The surface that this minibinder covers on its target, an SRPBCC domain-containing protein from Aestuariicella hydrocarbonica, is assembled from strands, loops and helices. It mixes aromatic and other oily side chains with polar and charged ones. The binder has 64 residues, arranged as an N-terminal loop followed by two helices.

The target sequence: MSTAGISCRFERAARTWASAALIHHSTFITRLNMAKDIVTSISVDIDAPASLVWQVLTDLERYGDWNPYTVRVESSMQLHEKVDLYLPKPDGSGELMMQREYLLCWEPQKRLSWGMKWLHPWLLGARRDQYLETLPDGKTRYYTTDRFSGLFTKAVMKNHGAWIKQGFDDVARQLKARAEALV

The starting binder: MFFIFFLDDEEMFAALLKQLAEFRKEAKKSGKPPSKEDKKKIKILMKLAIEVQKRMKKKKKKKK

Here is the predicted structure of the unmutated complex.
């Protein structure tokens, strides 16, 4: 059962994660220092305006050109409608797997979010937030998080937290590279 | 997201059993039967545990 429907409600917990996530690069040490229910990417400062970074994030047809973690996204991008995410299988075959999620936040140039609930929210829920912040010098800061809830949170974090972290860090780096190339 | 397709069956089974044990402890402590909502959750957990156990048994029959 989803929350009471504020699609872009801003939570104070995000400040805590931003400060905690910037500690280590070792896969084993990073897992030991990772928060129990959230994966947080590195933070990148992009030498491009938030409008251009937003354009890259929302140009779904071109995801395969730059995004190594989610190579294809299919969605009307209407709030609460489906967002079908296509990701390469971790076995290296090149075969895609599809994950259906739902658009949760559309704040132009500030936040893009989607998430899902498996069967019932108390079993497993996940919320992906992508954050943009315009800096005083006109650059754009980007980072992304994935927060889990429910019974299987520990299992997901143990089995896949490091892999998700690596993917999110790659997204941040590639978004920076793509946006700066388009300036 | 990679949650369901990439969960380890053994860890999923352990989490399911742990949660069922927590419901049993709560009922014993309170002296009351589980609530209607908790009965639904227990049924779902038991069904999932059986299904995961079936998958684990199939994996044991295959060669390593």
């Amino acid at each position: 059962m989803s929350t009471a429907g504020i699609s872009c409600r801003f939570e104070r917990a995000a400040r805590t994660w931003a400060s905690a996530a910037l500690i280590h690069h070792s896969t084993f040490i990073t897992r030991l220092n990772m928060a129990k229910d959230i994966v947080t990417s590195i933070s990148v400062d992009i030498d491009a305006p938030a409008s251009l970074v937003w354009q890259v994030l929302t140009d779904l047809e071109r995801y395969g050109d730059w995004n190594p973690y989610t190579v294809r996204v299919e969605s009307s991008m209407q709030l609460h409608e489906k967002v079908d995410l296509y990701l390469p299988k971790p076995d290296g075959s090149g075969e895609l797997m599809m994950q259906r999620e739902y658009l949760l936040c559309w704040e132009p140039q500030k936040r893009l979010s989607w998430g899902m609930k498996w069967l019932h929210p108390w079993l497993l829920g996940a919320r992906r937030d992508q954050y943009l912040e315009t800096l005083p010098d006109g650059k754009t800061r980007y980072y992304t998080t994935d927060r889990f809830s429910g019974l299987f949170t520990k299992a997901v974090m143990k089995n896949h937290g490091a892999w998700i972290k690596q993917g999110f860090d790659d997204v941040a780096r590639q978004l920076k590279a793509r946006a700066e190339a388009l300036v | 997201m990679f949650f369901i397709f990439f969960l380890d069956d053994e860890e999923m089974f352990a989490a399911l059993l742990k949660q069922l044990a927590e419901f049993r402890k709560e009922a014993k402590k309170s002296g009351k039967p589980p609530s209607k909502e908790d009965k639904k959750k227990i049924k779902i957990l038991m069904k999932l545990a059986i299904e995961v156990q079936k998958r684990m048994k199939k994996k044991k029959k295959k060669k390593k």

Every structure and outcome here is a computer prediction, and none has been confirmed by experiment. Each trial makes one or more swaps in the parent sequence, meaning the best binder so far, and is judged against it.

What happens when phenylalanine 3 goes to isoleucine and isoleucine 4 to alanine? Predicted binding stays about the same, and the parent sequence is kept. In the binder's loop, Phe3 lies against the target's Gln99, Met116, Leu124, Ala126 and Phe148, and Ile4 against its Trp118. After the swaps, Ile3 takes over Trp118 and Ala4 has no lasting partner. The binder also shifts, bringing its Phe5 onto target Leu87 and moving its Phe6 from target Met97 and His160 to Phe148 and Val156. The loop may make up for smaller side chains by rearranging.

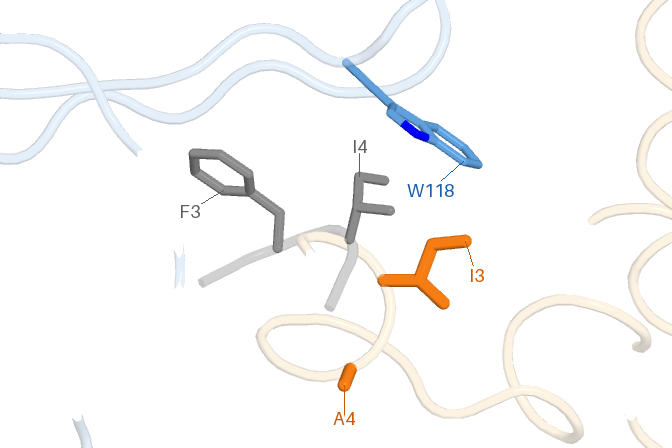
Phenylalanine 3 to isoleucine and isoleucine 4 to alanine near target Trp118, with the old binder laid onto the new pose, old side chains in gray, new ones in orange and the target's in blue. Here and below, any dashes link polar atoms that lie close in one sampled model; the text follows the consensus of the predictions, so the two can differ.

How about glutamine 19 to histidine with isoleucine 44 to leucine? The pair is predicted to diminish binding and is dropped. Position 19, in the binder's first helix, touches target Leu151 either way. In the second helix, Leu44 keeps the contacts that Ile44 makes with target His120 and Trp122, and adds Leu123. No partner is lost, so the contacts do not explain the decline.

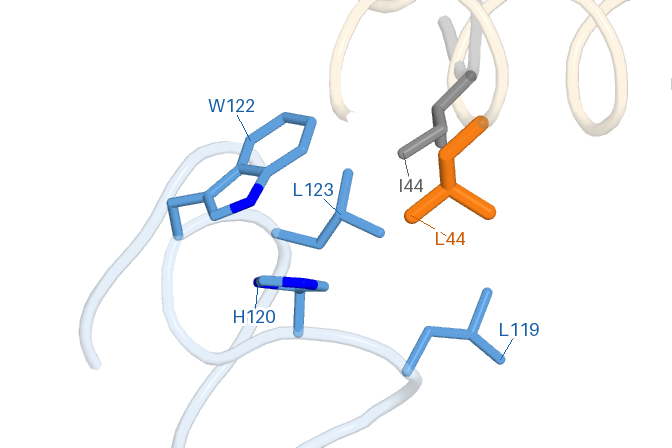
Isoleucine 44 to leucine beside the target's Leu119, His120, Trp122 and Leu123.

What comes of combining phenylalanine 3 to tyrosine, isoleucine 4 to tryptophan, phenylalanine 6 to glutamine and glutamate 11 to tryptophan? By the model, this variant is less likely to bind, so the parent sequence stands. Tyr3 trades the broad patch under Phe3 for target Met97, and Trp4 only grazes target His160. Gln6 loses the hold that Phe6 has on the target's Pro90, Met97 and His160. In the first helix, Trp11 rests on target Ala155 and Asn159 but cannot replace the salt bridge from Glu11 to target Lys158. Both lost packing and lost charge pairing could contribute.

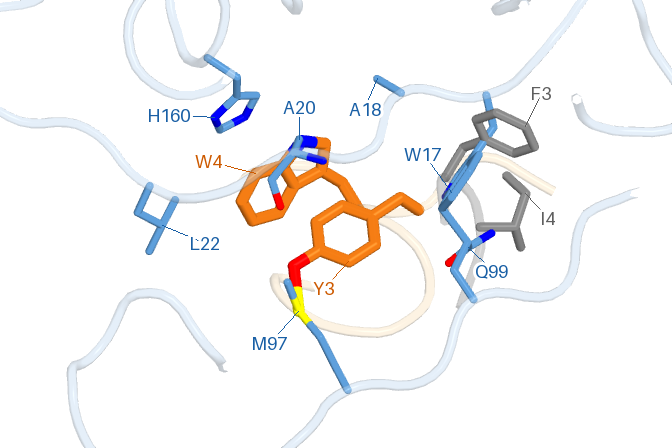
Phenylalanine 3 to tyrosine and isoleucine 4 to tryptophan, with the old binder laid onto the new pose, among target residues including Met97, Gln99 and His160.

What about phenylalanine 2 to tyrosine, glutamate 11 to arginine, methionine 12 to alanine and lysine 41 to asparagine? These swaps are predicted to diminish binding sharply, and none is kept. In the parent sequence, Phe2 touches target Tyr69 and Trp163, Met12 touches target Phe152, and Lys41 lies against target Trp122. The variant cannot be placed reliably, so its contacts are unknown. Arginine could repel the target's Lys158, and the shorter side chains at 12 and 41 could leave aromatic rings uncovered, but the trial cannot separate these possibilities.

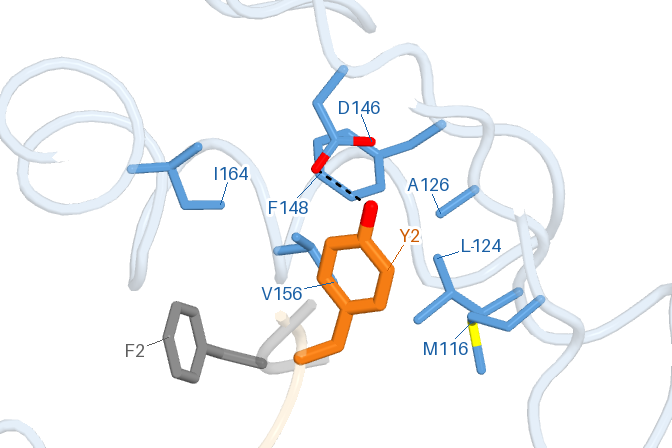
Phenylalanine 2 to tyrosine, shown with target residues including Met116, Leu124, Asp146 and Phe148.

How does the binder respond to leucine 7 to serine plus alanine 15 to histidine? It becomes far less likely to bind, by the model, and the swaps are discarded. The binder's Leu7 normally nestles against the target's Phe152, Ala155 and Val156, while its Ala15 sits against target Leu151 and Phe152. Again, no trustworthy arrangement emerges for the variant. Serine plausibly strips away oily contact, and histidine may crowd a spot that suits a methyl group.

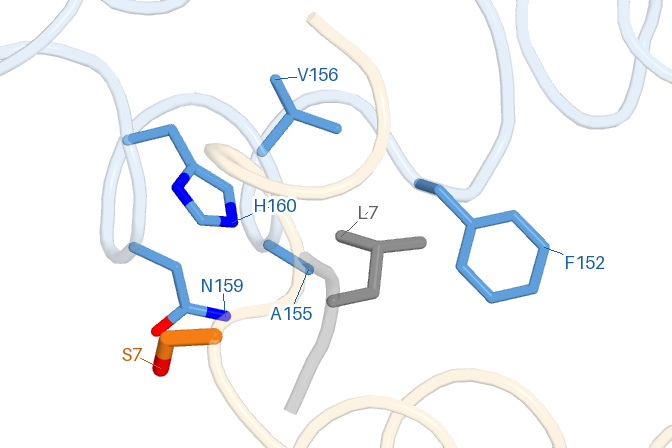
Leucine 7 to serine, with the variant laid onto the earlier design's pose, near the target's Phe152, Ala155 and Val156.

And leucine 7 to isoleucine together with lysine 41 to arginine? This pair is predicted to boost binding, and both swaps enter the parent sequence. The partners stay the same: Ile7 meets target Phe152, Ala155 and Val156, and Arg41 meets target Trp122. Isoleucine keeps the oily character in a different shape, while arginine has a flat, charged tip that can lie well against an aromatic ring. Either might improve the fit, so neither gets sole credit.

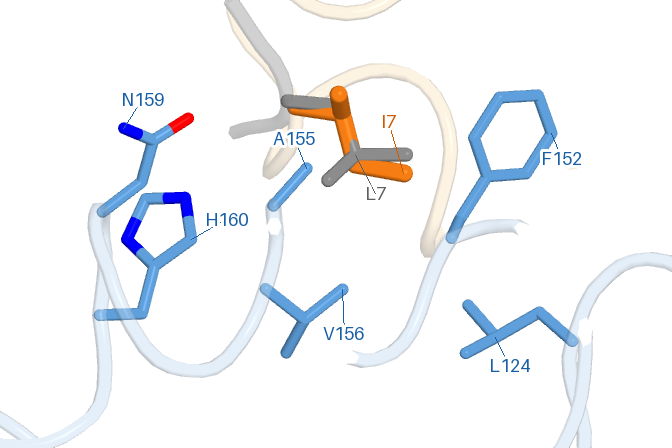
Leucine 7 to isoleucine among target residues including Phe152, Ala155 and Val156.

What does leucine 16 to isoleucine do on its own? It makes the design more likely to bind, by the model, and is carried forward. Both side chains reach from the first helix to target Phe152. The binder shifts, however, so that its Leu48 also meets Phe152, while its Glu11 gives up a hydrogen bond to target Asn159. Branching closer to the backbone may let the two helices settle more snugly around that ring.

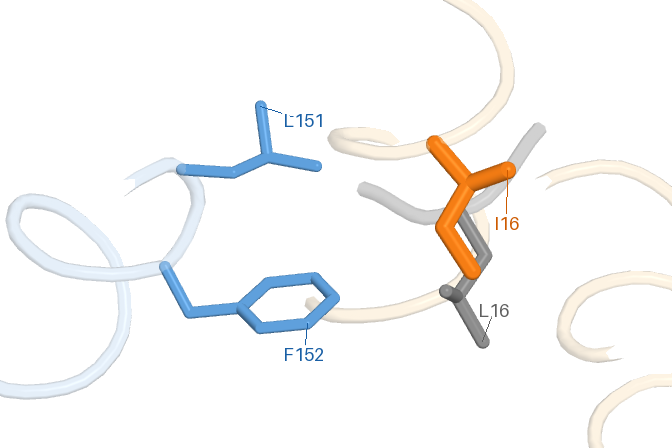
Leucine 16 to isoleucine next to the target's Leu151 and Phe152.

What is the effect of glutamine 19 to glycine? The swap is predicted to diminish binding, so glutamine stays. Gln19 leans on target Leu151, which Gly19 hardly reaches, and a new contact between the binder's Leu45 and Leu151 apparently does not compensate. Glycine has no side chain to offer and also tends to loosen helices, either of which could account for the loss.

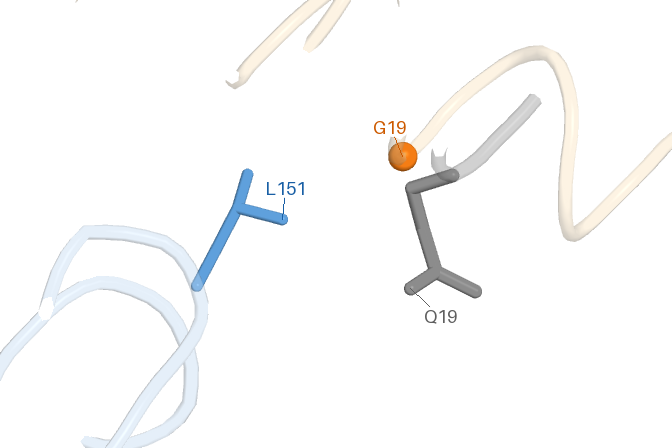
Glutamine 19 to glycine beside target Leu151.

How does phenylalanine 3 to tyrosine fare as a single swap? The model finds this variant less likely to bind, and it is set aside. In the current parent sequence, Phe3 rests on target Gln99. Tyr3 only brushes the target's Gln99, Asp146 and Ile164, and the binder moves, bringing its Leu48 onto target Trp118. The only chemical difference is a hydroxyl group, which suggests that a polar tip on this ring is hard to accommodate.

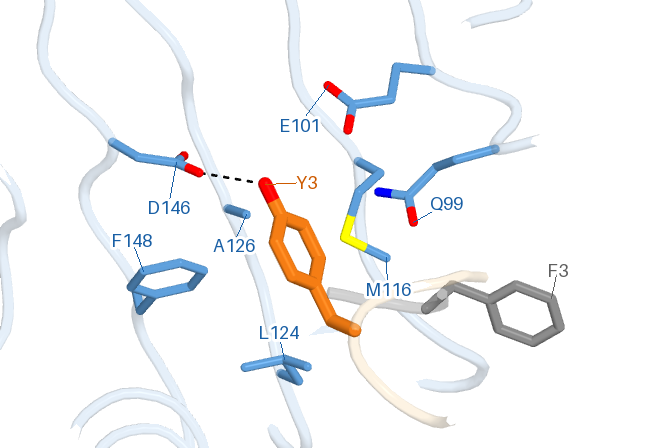
Phenylalanine 3 to tyrosine among target residues including Gln99, Leu124, Asp146 and Phe148.

What follows from leucine 45 to serine? It is predicted to diminish binding greatly, and leucine is retained. Leu45, in the second helix, presses against target Trp122, whereas the small, polar serine makes only glancing contact. As the binder shifts, its Asp8 loses a backbone hydrogen bond to target Asn159, although its Glu11 gains a hydrogen bond there and its Met12 reaches target Trp118. The likely lesson is that oily cover on Trp122 is hard to replace.

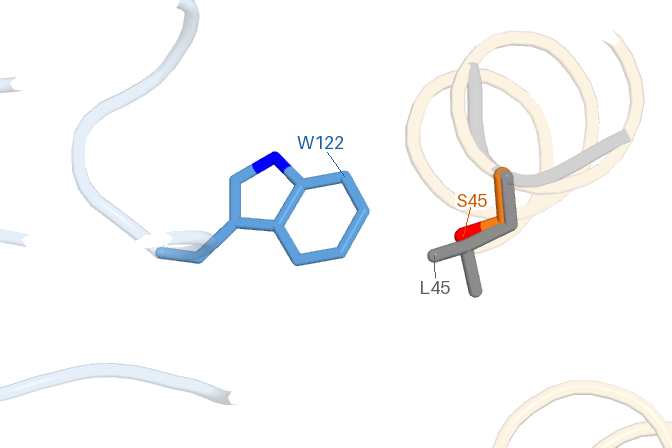
Leucine 45 to serine at target Trp122, with the old binder laid onto the new pose.

What if isoleucine 4 goes to valine and glutamate 11 to aspartate? The result is more likely to bind, by the model, and becomes the parent sequence. Ile4 by now lies along the target's strand at Met97, Met98 and Gln99, while Val4 has no consistent contact. Asp11 preserves the salt bridge to target Lys158 and restores the hydrogen bond to target Asn159. The shorter acid may suit those neighbors better, though its effect is not isolated from that of valine.

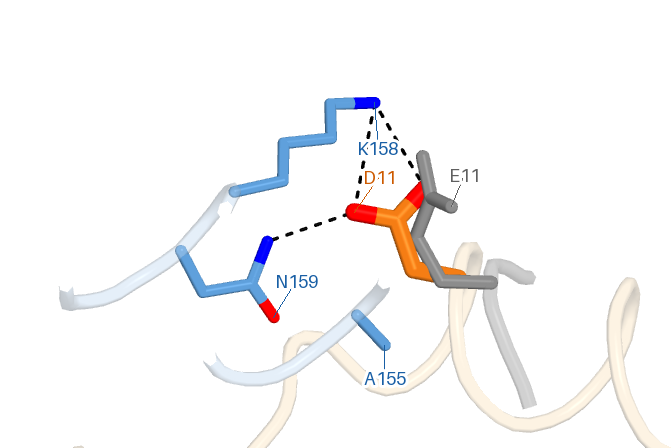
Glutamate 11 to aspartate near the target's Ala155, Lys158 and Asn159.

Where do phenylalanine 2 to isoleucine, methionine 12 to phenylalanine, isoleucine 44 to valine and leucine 48 to glutamine lead? Together they are predicted to diminish binding severely, and all are rejected. Beforehand, Phe2 touches target Met97 and Gln99, Ile44 touches target His120 and Trp122, and Met12 and Leu48 share target Phe152. Afterward, the binder has no dependable placement. A rigid ring at 12 and a polar amide at 48 might disturb the packing around Phe152, but the other swaps could matter too.

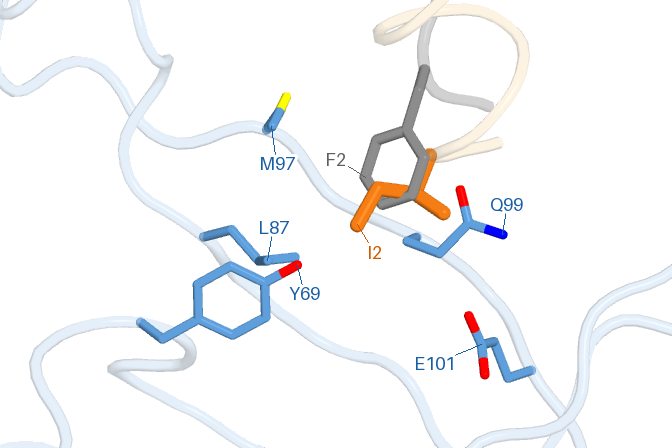
Phenylalanine 2 to isoleucine, shown with target residues including Tyr69, Met97 and Gln99.

How about methionine 1 to isoleucine, phenylalanine 2 to alanine, phenylalanine 6 to tryptophan and leucine 48 to lysine? By the model, the design is less likely to bind, leaving the parent sequence unchanged. Where Met1 only skims the surface, Ile1 settles on target Tyr69, Leu85 and Leu87 and forms a backbone hydrogen bond to Asp146. Trp6 adds packing against target Pro90, Met97 and His160. On the other hand, Ala2 makes only faint contacts, and Lys48 leaves target Phe152 to graze Trp118. Those losses may outweigh the gains.

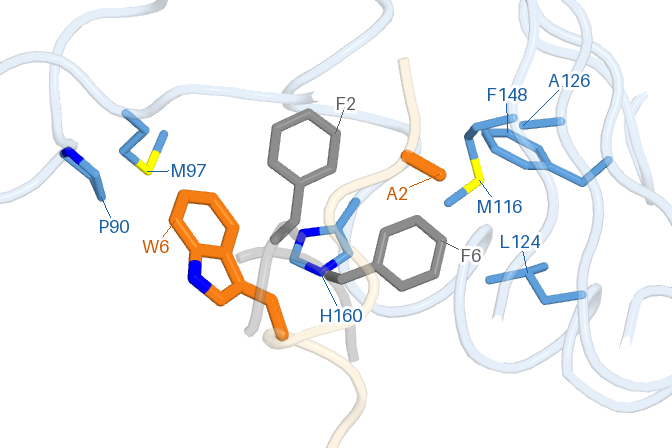
Phenylalanine 6 to tryptophan and phenylalanine 2 to alanine, with target residues including Pro90, Met97, Phe148 and His160.

What do phenylalanine 5 to aspartate and glutamine 19 to lysine bring? The variant is about as likely to bind as before, by the model, and is not adopted. Neither side chain at loop position 5 has a stable partner here. Lys19 touches target Leu151 just as glutamine does, probably through the carbon stretch of its side chain. The binder's Lys18 also comes near the like-charged target Lys154, with no evident net cost.

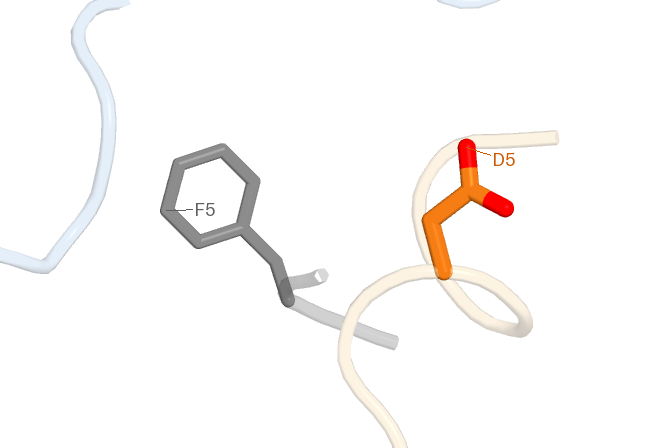
Phenylalanine 5 to aspartate, with the old binder laid onto the new pose and no target residue close enough to draw.

What happens with methionine 1 to asparagine, phenylalanine 2 to methionine, phenylalanine 6 to glycine and lysine 63 to glutamate? The combination is predicted to boost binding and is kept. Asn1, like Met1, touches the target only lightly, and Met2 exchanges packing on target Met97 and Gln99 for slight contact with Gln99 and Trp118. Gly6 retains the backbone hydrogen bond to target His160, which needs no side chain. Position 63, in the second helix, has no regular partner either way. Meanwhile, the binder's Val4 now lies on target Met97 and Gln99 and makes a backbone hydrogen bond to Gln99. A less bulky, more flexible loop may fit that strand better, though no single swap can be credited.

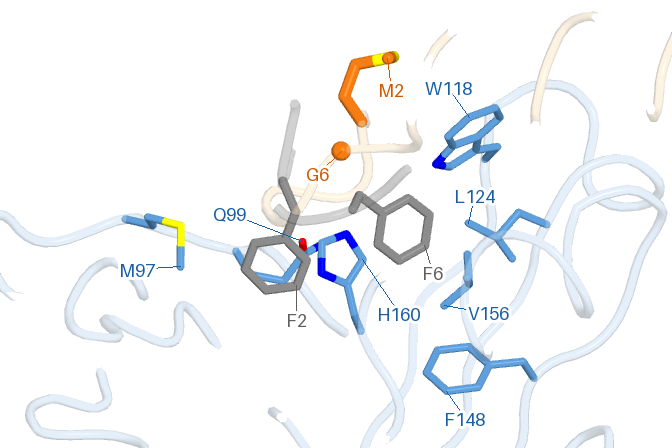
Phenylalanine 6 to glycine and phenylalanine 2 to methionine, with target residues including Met97, Gln99, Trp118 and His160.

That variant is the best design overall, and by the model it is far more likely to bind than the starting binder. Its new residues are Asn1, Met2, Val4, Gly6, Ile7, Asp11, Ile16, Arg41 and Glu63.

The final sequence: NMFVFGIDDEDMFAAILKQLAEFRKEAKKSGKPPSKEDKKRIKILMKLAIEVQKRMKKKKKKEK

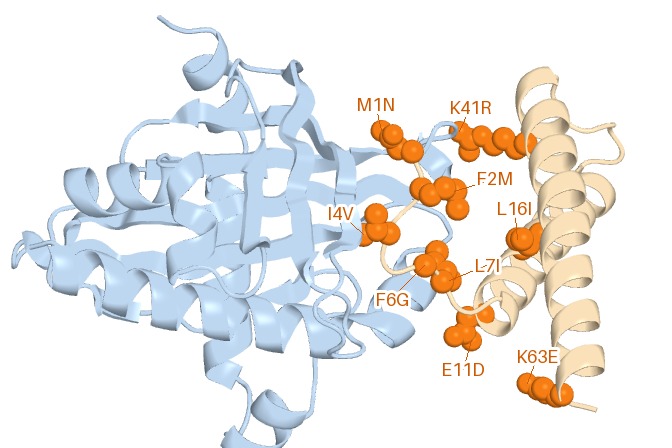
The whole final complex, with the target in pale blue, the binder in pale orange and side chains that differ from the start as orange spheres.

Against this target, the predictions favor hydrophobic cover for its Phe152 and Trp122. The binder surrounds Phe152 with Ile7, Met12, a small Ala15, Ile16 and Leu48, and the isoleucine at 16 is the one predicted gain traced to a single swap. It covers Trp122 with Arg41, Ile44 and Leu45. Position 19 appears to want a side chain that reaches target Leu151, such as glutamine or lysine. An acid is favored at 11, where aspartate pairs with target Lys158 and joins the binder's Asp8 in hydrogen bonding to target Asn159.

In the binder's loop, the predictions favor oily side chains combined with backbone hydrogen bonds. Phe3 ends up against the target's Trp118, Leu124, Phe148 and Val156, and Phe5, dispensable earlier, against its Met97, His160 and Trp163. Backbone bonds tie Val4 to target Gln99, and Phe5 and Gly6 to target His160.

The clearest things to avoid, by the model, are serine at 45, tyrosine at 3 and glycine at 19. Combined swaps also argue, less directly, against polar residues at 7, 15 and 48, replacing the methionine at 12 and giving up the acid at 11.